Nanobody design against a carbohydrate kinase FGGY domain

The target is a carbohydrate kinase FGGY N-terminal domain-containing protein from the FCB group.

Target sequence: MRYALGIDLGTGSTKAVLIDESGDLIGRGQAEYPLYKPHLGWVEQDPEDWWRGLCESARQAIADIDPAQVACVGLSGQINGAVFVDRAGQPLQRVPIWLDHRSQAECNWAEQRAGDLLRERTLMRLGPVNTLAKVLWVKDHATDVYKQSRWMLLPKDWLRYRLTGQIAAEVSDASTTAAFDLHERQWSGEILEALEVNTELFQWSEP

Starting nanobody, numbered sequentially along the chain: EVQLVESGGGLVQAGGSLRLSCVASGITLSGKMMAWYRQPPGNERDWVATIQDGLSAYADSVKGRFTVSRDNAKNTLYLQMNSLEPEDTATYYCWDLHSFIWGQGTLVTVSS

A model of the two together, with the target as the first chain:
Amino acid sequence: MRYALGIDLGTGSTKAVLIDESGDLIGRGQAEYPLYKPHLGWVEQDPEDWWRGLCESARQAIADIDPAQVACVGLSGQINGAVFVDRAGQPLQRVPIWLDHRSQAECNWAEQRAGDLLRERTLMRLGPVNTLAKVLWVKDHATDVYKQSRWMLLPKDWLRYRLTGQIAAEVSDASTTAAFDLHERQWSGEILEALEVNTELFQWSEP
Amino acid sequence: EVQLVESGGGLVQAGGSLRLSCVASGITLSGKMMAWYRQPPGNERDWVATIQDGLSAYADSVKGRFTVSRDNAKNTLYLQMNSLEPEDTATYYCWDLHSFIWGQGTLVTVSS
């Protein structure tokens, strides 16, 4: 008997489901975690809470089977967060998530500097909800974090790194960051250079 | 095939209310990050609201007046717009942030 384990990293909780080869639900799990709001308009989460949520929900979902029977693990979940990690893959701060609105001034600056390019490459106006806005904020206001960072990862991709030891991006989640060229299907060096962002933060490999 | 269809737009006087709907097919909305954008006449598309997991965020210009919600059983996203102002006049689009799919939009005109 072989099973598939699906894990959804939600904003308020991580949920896990175990499905057999027929698609029948065999088990499920869930683990909740808090939001941190240290200032007006700031909303952060601790990525270690995400990891604990993944582990706890998964253990619940597979409680009645032999774990060796899990043939694959799928991840989905929240997007538009910005996880800054060092060369060891360790997060350098709590993660501003999609609910975080601290970066409006950075969005205004980016619109003046590269608004037409952003719309052309990404088909959206940059807003505080987008990952790129958070990167701009960290660049200007958390310079120690910015300089120590080797990569900026999306929430799901940091969890994938914890599971596999490898850093990779899925195209669908990257497309909402406002830093991804939809035609070239890669991070836009033009956007990043125009906004004075270190392009090496986005140099991920695909698995 | 993923498809998003907006409806509920129309002409309304300032101070009035409208409820927009976005019906999705080809995808399941449950758990996804969904958004409303609007494009005022002769202007660029602006973010209005985003929702995931019952949590929502709003642009400052609409906070307190607009509410985004979803009905997972009907696979439908809603935007309740109260206390409408002429500045809210725009074509409103729903958007699936994962698939980069836009609907055709629904026009809202707010007269004074």

All structures and effects on binding described here are computed predictions, not measurements.

Trial 1. Note on L55Y/H98N: predicted binding goes up. In CDR2, Tyr55 keeps leucine's packing against target Thr11, Trp98 and Leu99 and also reaches Leu35. In CDR3, where His98 only grazes the target, Asn98 hydrogen-bonds to the backbone of target Gly77 and, through its own backbone, to Ser172. Binder Asp53 also gains a salt bridge to target Lys15. The broader ring and the compact amide may both help, and the pair is carried forward as the current lead.

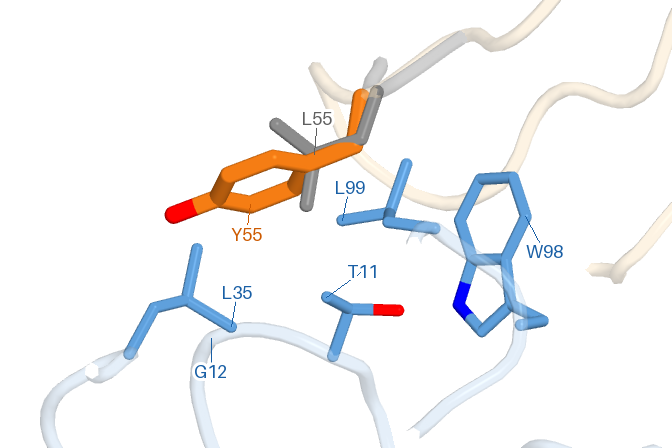
L55Y beside target Thr11, Leu35, Trp98 and Leu99, with the old side chain gray, the new one orange and target residues blue. These views use one predicted model apiece and draw its polar contacts as dashes; the text goes by what most predictions agree on, which may be fewer bonds.

Trial 2. Here is the call for M33F/S99G: modelled binding is up. In CDR1, Phe33 covers target Gln78, Ile79 and Trp98 as methionine does and adds Gly77, so a rigid ring may fill this patch better. Gly99 in CDR3 gives up only a faint contact with target Ser172. The gain comes despite binder Asp53 losing hydrogen bonds to the target backbone. Both changes join the current lead.

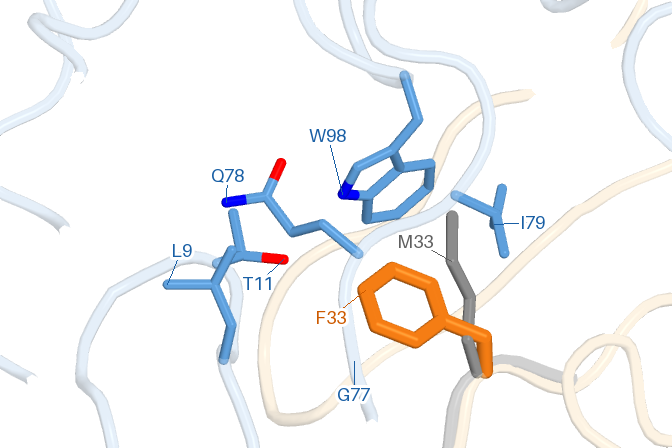
M33F among target Gly77, Gln78, Ile79 and Trp98.

Trial 3. For binding to the target, T50L/A57G/L97D is predicted to be harmful. In CDR2, Leu50 adds target Ile79 to threonine's contact with Trp98, but Gly57 loses alanine's packing on Trp98. In CDR3, Asp97 loses leucine's contact with target Ile79, and neighbouring Asn98 loses its bond to target Gly77. A carboxylate probably suits this nonpolar spot poorly, though the changes cannot be separated. None is kept.

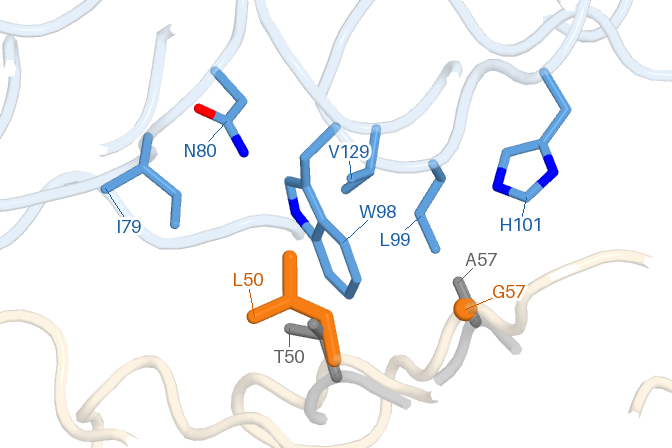
T50L and A57G near target Ile79, Trp98 and Leu99.

Trial 4. Judged against the current lead, the G31P/F33Y/A57T variant's predicted hold on the target is looser. Pro31 in CDR1 drops a marginal contact with target Asp8. Tyr33 retains only Ile79 from phenylalanine's target patch, perhaps because the hydroxyl does not fit. Thr57 adds packing on target Leu99 and a hydrogen bond to His101, but binder Gln52 and Asn98 lose their bonds to the target backbone. The lead stands.

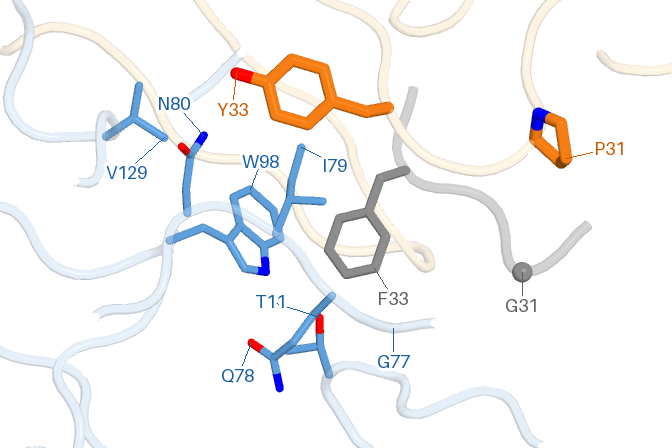
F33Y and G31P near target Gly77, Gln78, Ile79 and Trp98.

Trial 5. Note on Q52E/G54E: computed binding stays about where it is. In CDR2, Glu52 preserves glutamine's hydrogen bonds to target Thr11, though not its packing on Trp98. Binder position 54 makes no lasting contact before or after. Glutamate's similar shape and hydrogen-bond acceptors may explain the tolerance. The changes are not adopted.

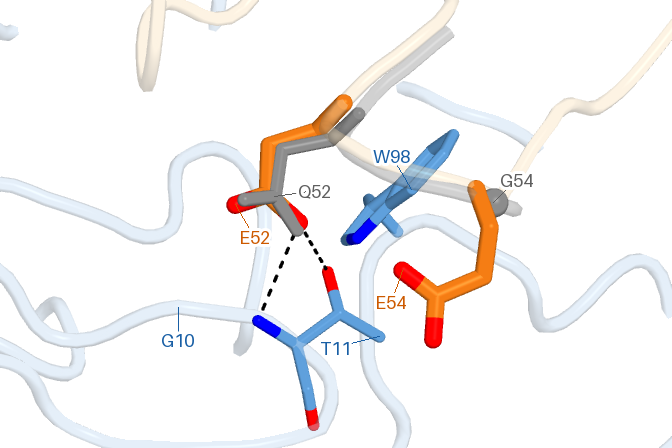
Q52E and G54E with target Gly10, Thr11 and Trp98.

Trial 6. The call for Q52H/G54D is that predicted binding is down. His52 lies against target Gly10, Thr11 and Trp98 and still hydrogen-bonds to Thr11, but lacks glutamine's bond to that residue's backbone. Asp54, like glycine, finds no stable partner. The ring may place its polar atoms less well than a flexible side chain does. The lead is unchanged.

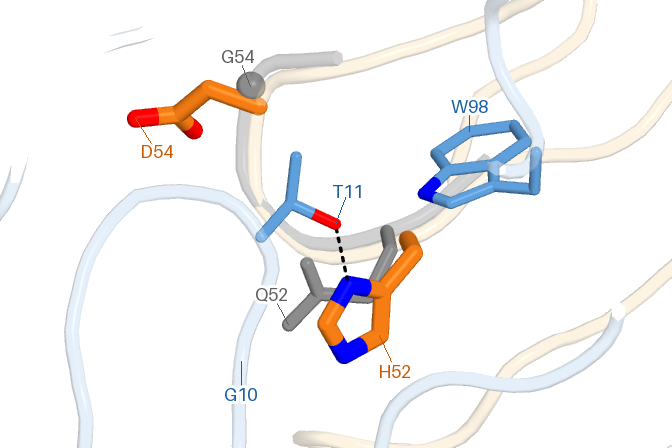
Q52H and G54D with target Gly10, Thr11 and Trp98.

Trial 7. For modelled binding, I51W/Q52S/D53Y is very harmful. Trp51 loses isoleucine's slight contact with target Trp98. Ser52 still meets Trp98 but seems too short to hydrogen-bond to target Thr11, and neutral Tyr53 cannot replace aspartate's salt bridge to target Lys15. Binder Asn98 also lets go of target Gly77. Losing these polar anchors plausibly explains the drop, and the variant is set aside.

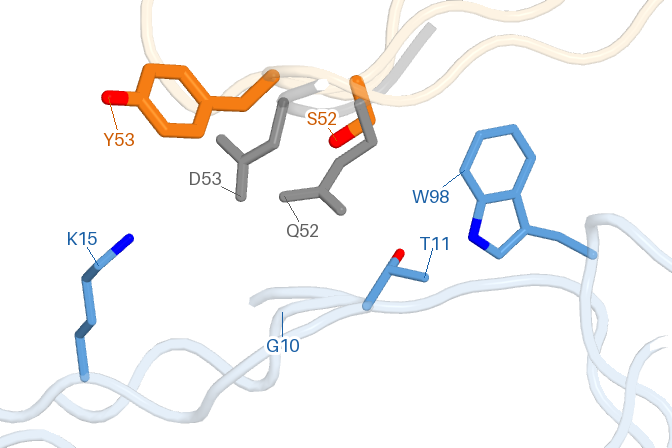
Q52S and D53Y near target Thr11, Lys15 and Trp98.

Trial 8. Against the current lead, the Y55F/A57P/L97A variant's hold is expected to be far looser. No reliable bound arrangement emerges, so new contacts cannot explain the result. In the lead, Tyr55 and Ala57 rest on target Trp98, and Leu97 on target Ile79. Removing a hydroxyl, constraining the backbone with proline or shortening the leucine could each matter. Nothing is carried forward.

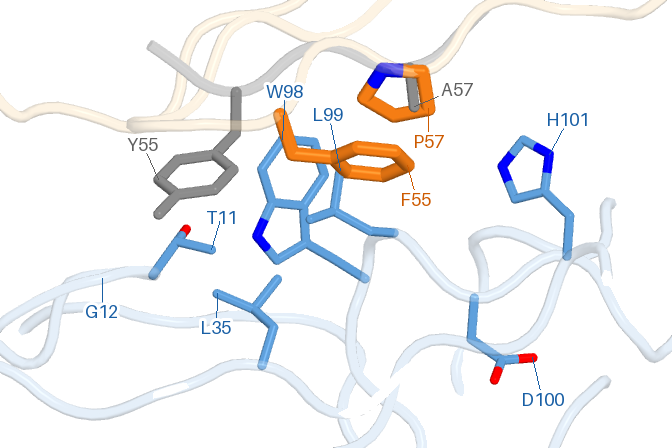
Y55F and A57P laid onto the earlier design's pose, near target Thr11, Leu35, Trp98 and Leu99.

Trial 9. Note on T50L/Y55N: predicted binding goes down sharply. This variant also cannot be placed on the target with confidence, leaving only the old contacts as a guide. Small, polar asparagine is unlikely to cover what Tyr55 covers: target Thr11, Gly12, Leu35, Trp98 and Leu99. Leu50, which replaces a threonine lying on target Trp98, may share the blame. The lead stays.

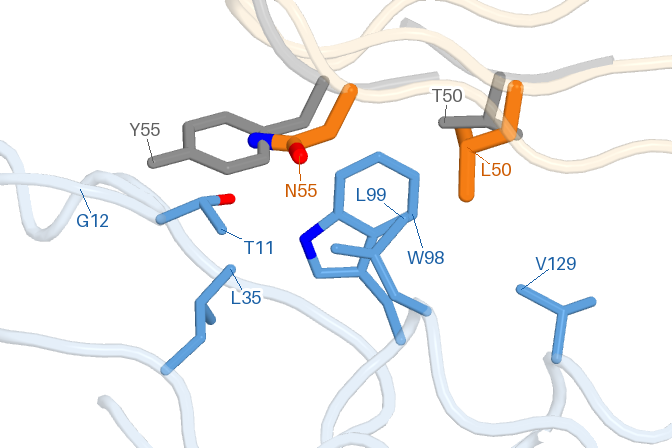
Y55N and T50L with target Thr11, Leu35, Trp98, Leu99 and Val129.

Trial 10. Here is the call for K32R/L97M/F100G: computed binding is up. Met97 keeps leucine's contact with target Ile79 and extends to Thr176, as suits a longer, flexible nonpolar chain. Gly100 in CDR3 gives up phenylalanine's packing on target Ser175, while position 32 in CDR1 has no persistent contact either way. Methionine offers the most visible explanation, but its effect is not isolated. All three changes enter the current lead.

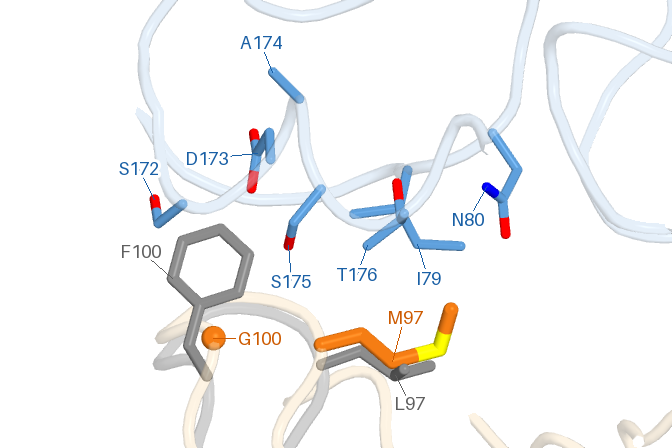
L97M and F100G near target Ile79, Ser172, Ser175 and Thr176.

Trial 11. For binding to the target, Y55L/N98H is predicted to be very harmful. Leu55 keeps target Thr11 and Trp98 but loses Gly12, Leu35 and Leu99. His98 rests against target Gly77 without asparagine's hydrogen bond. This reverses trial 1 and supports the value of Tyr55 and Asn98 as a pair, without showing which matters more. Both remain in the lead.

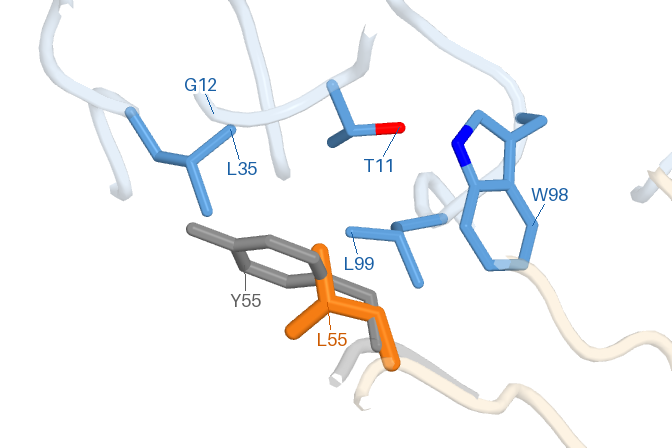
Y55L beside target Thr11, Gly12, Leu35, Trp98 and Leu99.

Trial 12. Judged against the current lead, the Y55K/N98R variant's modelled hold is far looser. Lys55 retains tyrosine's contacts except target Gly12, but offers no flat ring. Arg98 keeps the bond to target Gly77 and gains a salt bridge to Asp173, yet brings its positive charge close to target Lys156. Binder Phe33 also slips off Gly77. Repulsion and poorer packing may outweigh the new bridge, and the changes are dropped.

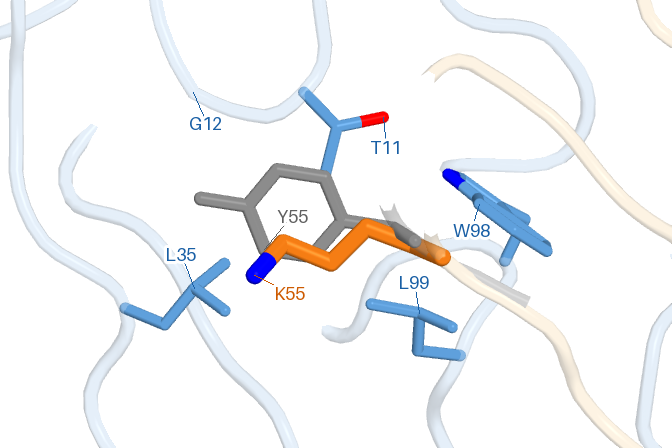
Y55K beside target Thr11, Gly12, Leu35, Trp98 and Leu99.

Trial 13. Note on F33W/A57V: expected binding goes down. Trp33 touches the same target residues as phenylalanine, and Val57 adds target Leu99 and His101 to alanine's Trp98, so local contacts do not explain the decline. Elsewhere, binder Gln52 loses its bond to the backbone of target Thr11, and binder Asp53 its bridge to target Lys15. The extra bulk may nudge CDR2 out of place. The lead is retained.

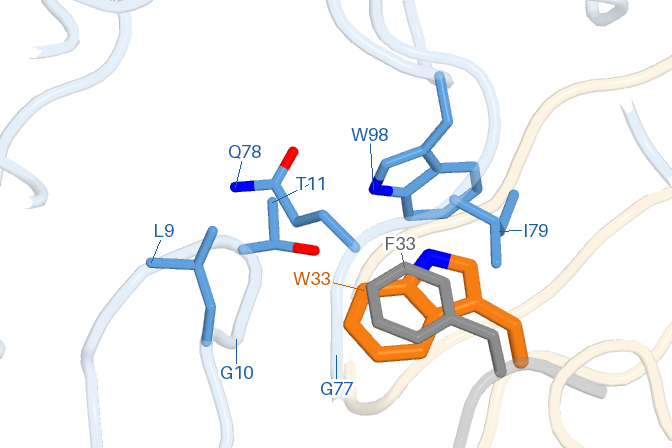
F33W among target Thr11, Gly77, Gln78, Ile79 and Trp98.

Trial 14. The call for D53H/S56M/N98H is that predicted binding is far down. His53 forfeits the salt bridge to target Lys15, and Met56 in CDR2, like serine, only brushes target Trp98 and Leu99. His98 trades the hydrogen bond to target Gly77 for one to Asp173, while binder Gln52 loses its bond to the backbone of target Thr11. The new bond apparently cannot offset these losses, and no change is kept.

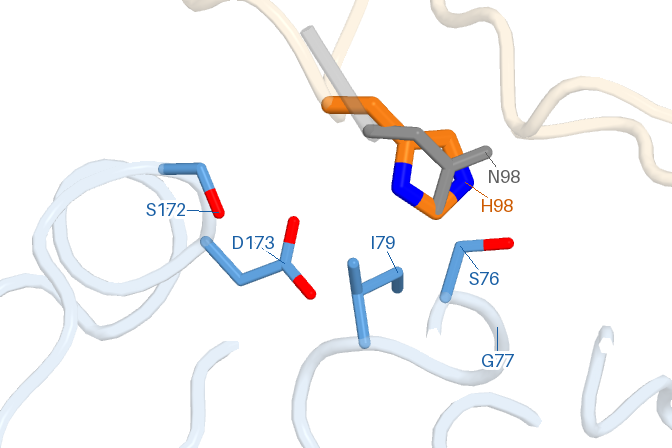
N98H near target Ser76, Gly77, Ser172 and Asp173.

Trial 15. For computed binding, Y55R/S56G/N98G is very harmful. Arg55 misses tyrosine's contacts with target Gly12 and Leu35, and Gly56 stays peripheral. Gly98 has no side chain to bond to target Gly77, and the bridge from binder Asp53 to target Lys15 disappears. The added glycines may also make the loops too mobile. The lead stands.

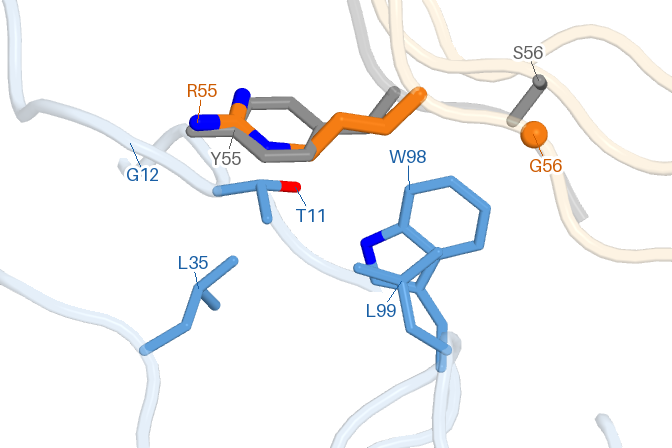
Y55R and S56G beside target Thr11, Gly12, Leu35, Trp98 and Leu99.

The best design overall comes from trial 10 and carries K32R/M33F/L55Y/L97M/H98N/S99G/F100G. It is predicted to bind far better than the starting nanobody, and its interface is modelled with confidence.

Final sequence: EVQLVESGGGLVQAGGSLRLSCVASGITLSGRFMAWYRQPPGNERDWVATIQDGYSAYADSVKGRFTVSRDNAKNTLYLQMNSLEPEDTATYYCWDMNGGIWGQGTLVTVSS

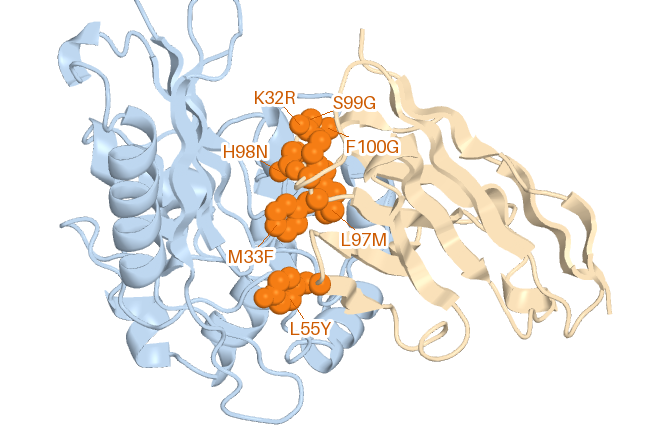
The whole final complex, with the target pale blue, the binder pale orange and side chains that differ from the start as orange spheres.

The predictions favor a binder that packs closely around target Trp98 and Ile79. That means tyrosine at binder position 55, spanning target Thr11, Gly12, Leu35, Trp98 and Leu99; phenylalanine at 33, against target Gly77 to Ile79 and Trp98; and a flexible nonpolar chain such as methionine at 97, reaching target Ile79 and Thr176. The binder's small Thr50 and Ala57 complete the packing on Trp98.

They also favor specific polar anchors: glutamine at 52 for target Thr11, with glutamate tolerated; aspartate at 53 for target Lys15; and asparagine at 98 for the backbone of target Gly77. Binder Glu44 and Asp46 form salt bridges to target Arg119 and Arg125, binder Trp47 lies on target His101 and Val129, and binder Trp95 on target Met124 and Thr176, though no trial varies these positions.

Because the changes come in groups, the cautions are inferences. The predictions disfavor larger rings at 33, leucine at 50, replacing Tyr55, Ala57 or Asn98, removing the charge at 53, and short or acidic side chains at 97. Extra contacts tend not to improve predicted binding when they come at the expense of this packing or these anchors.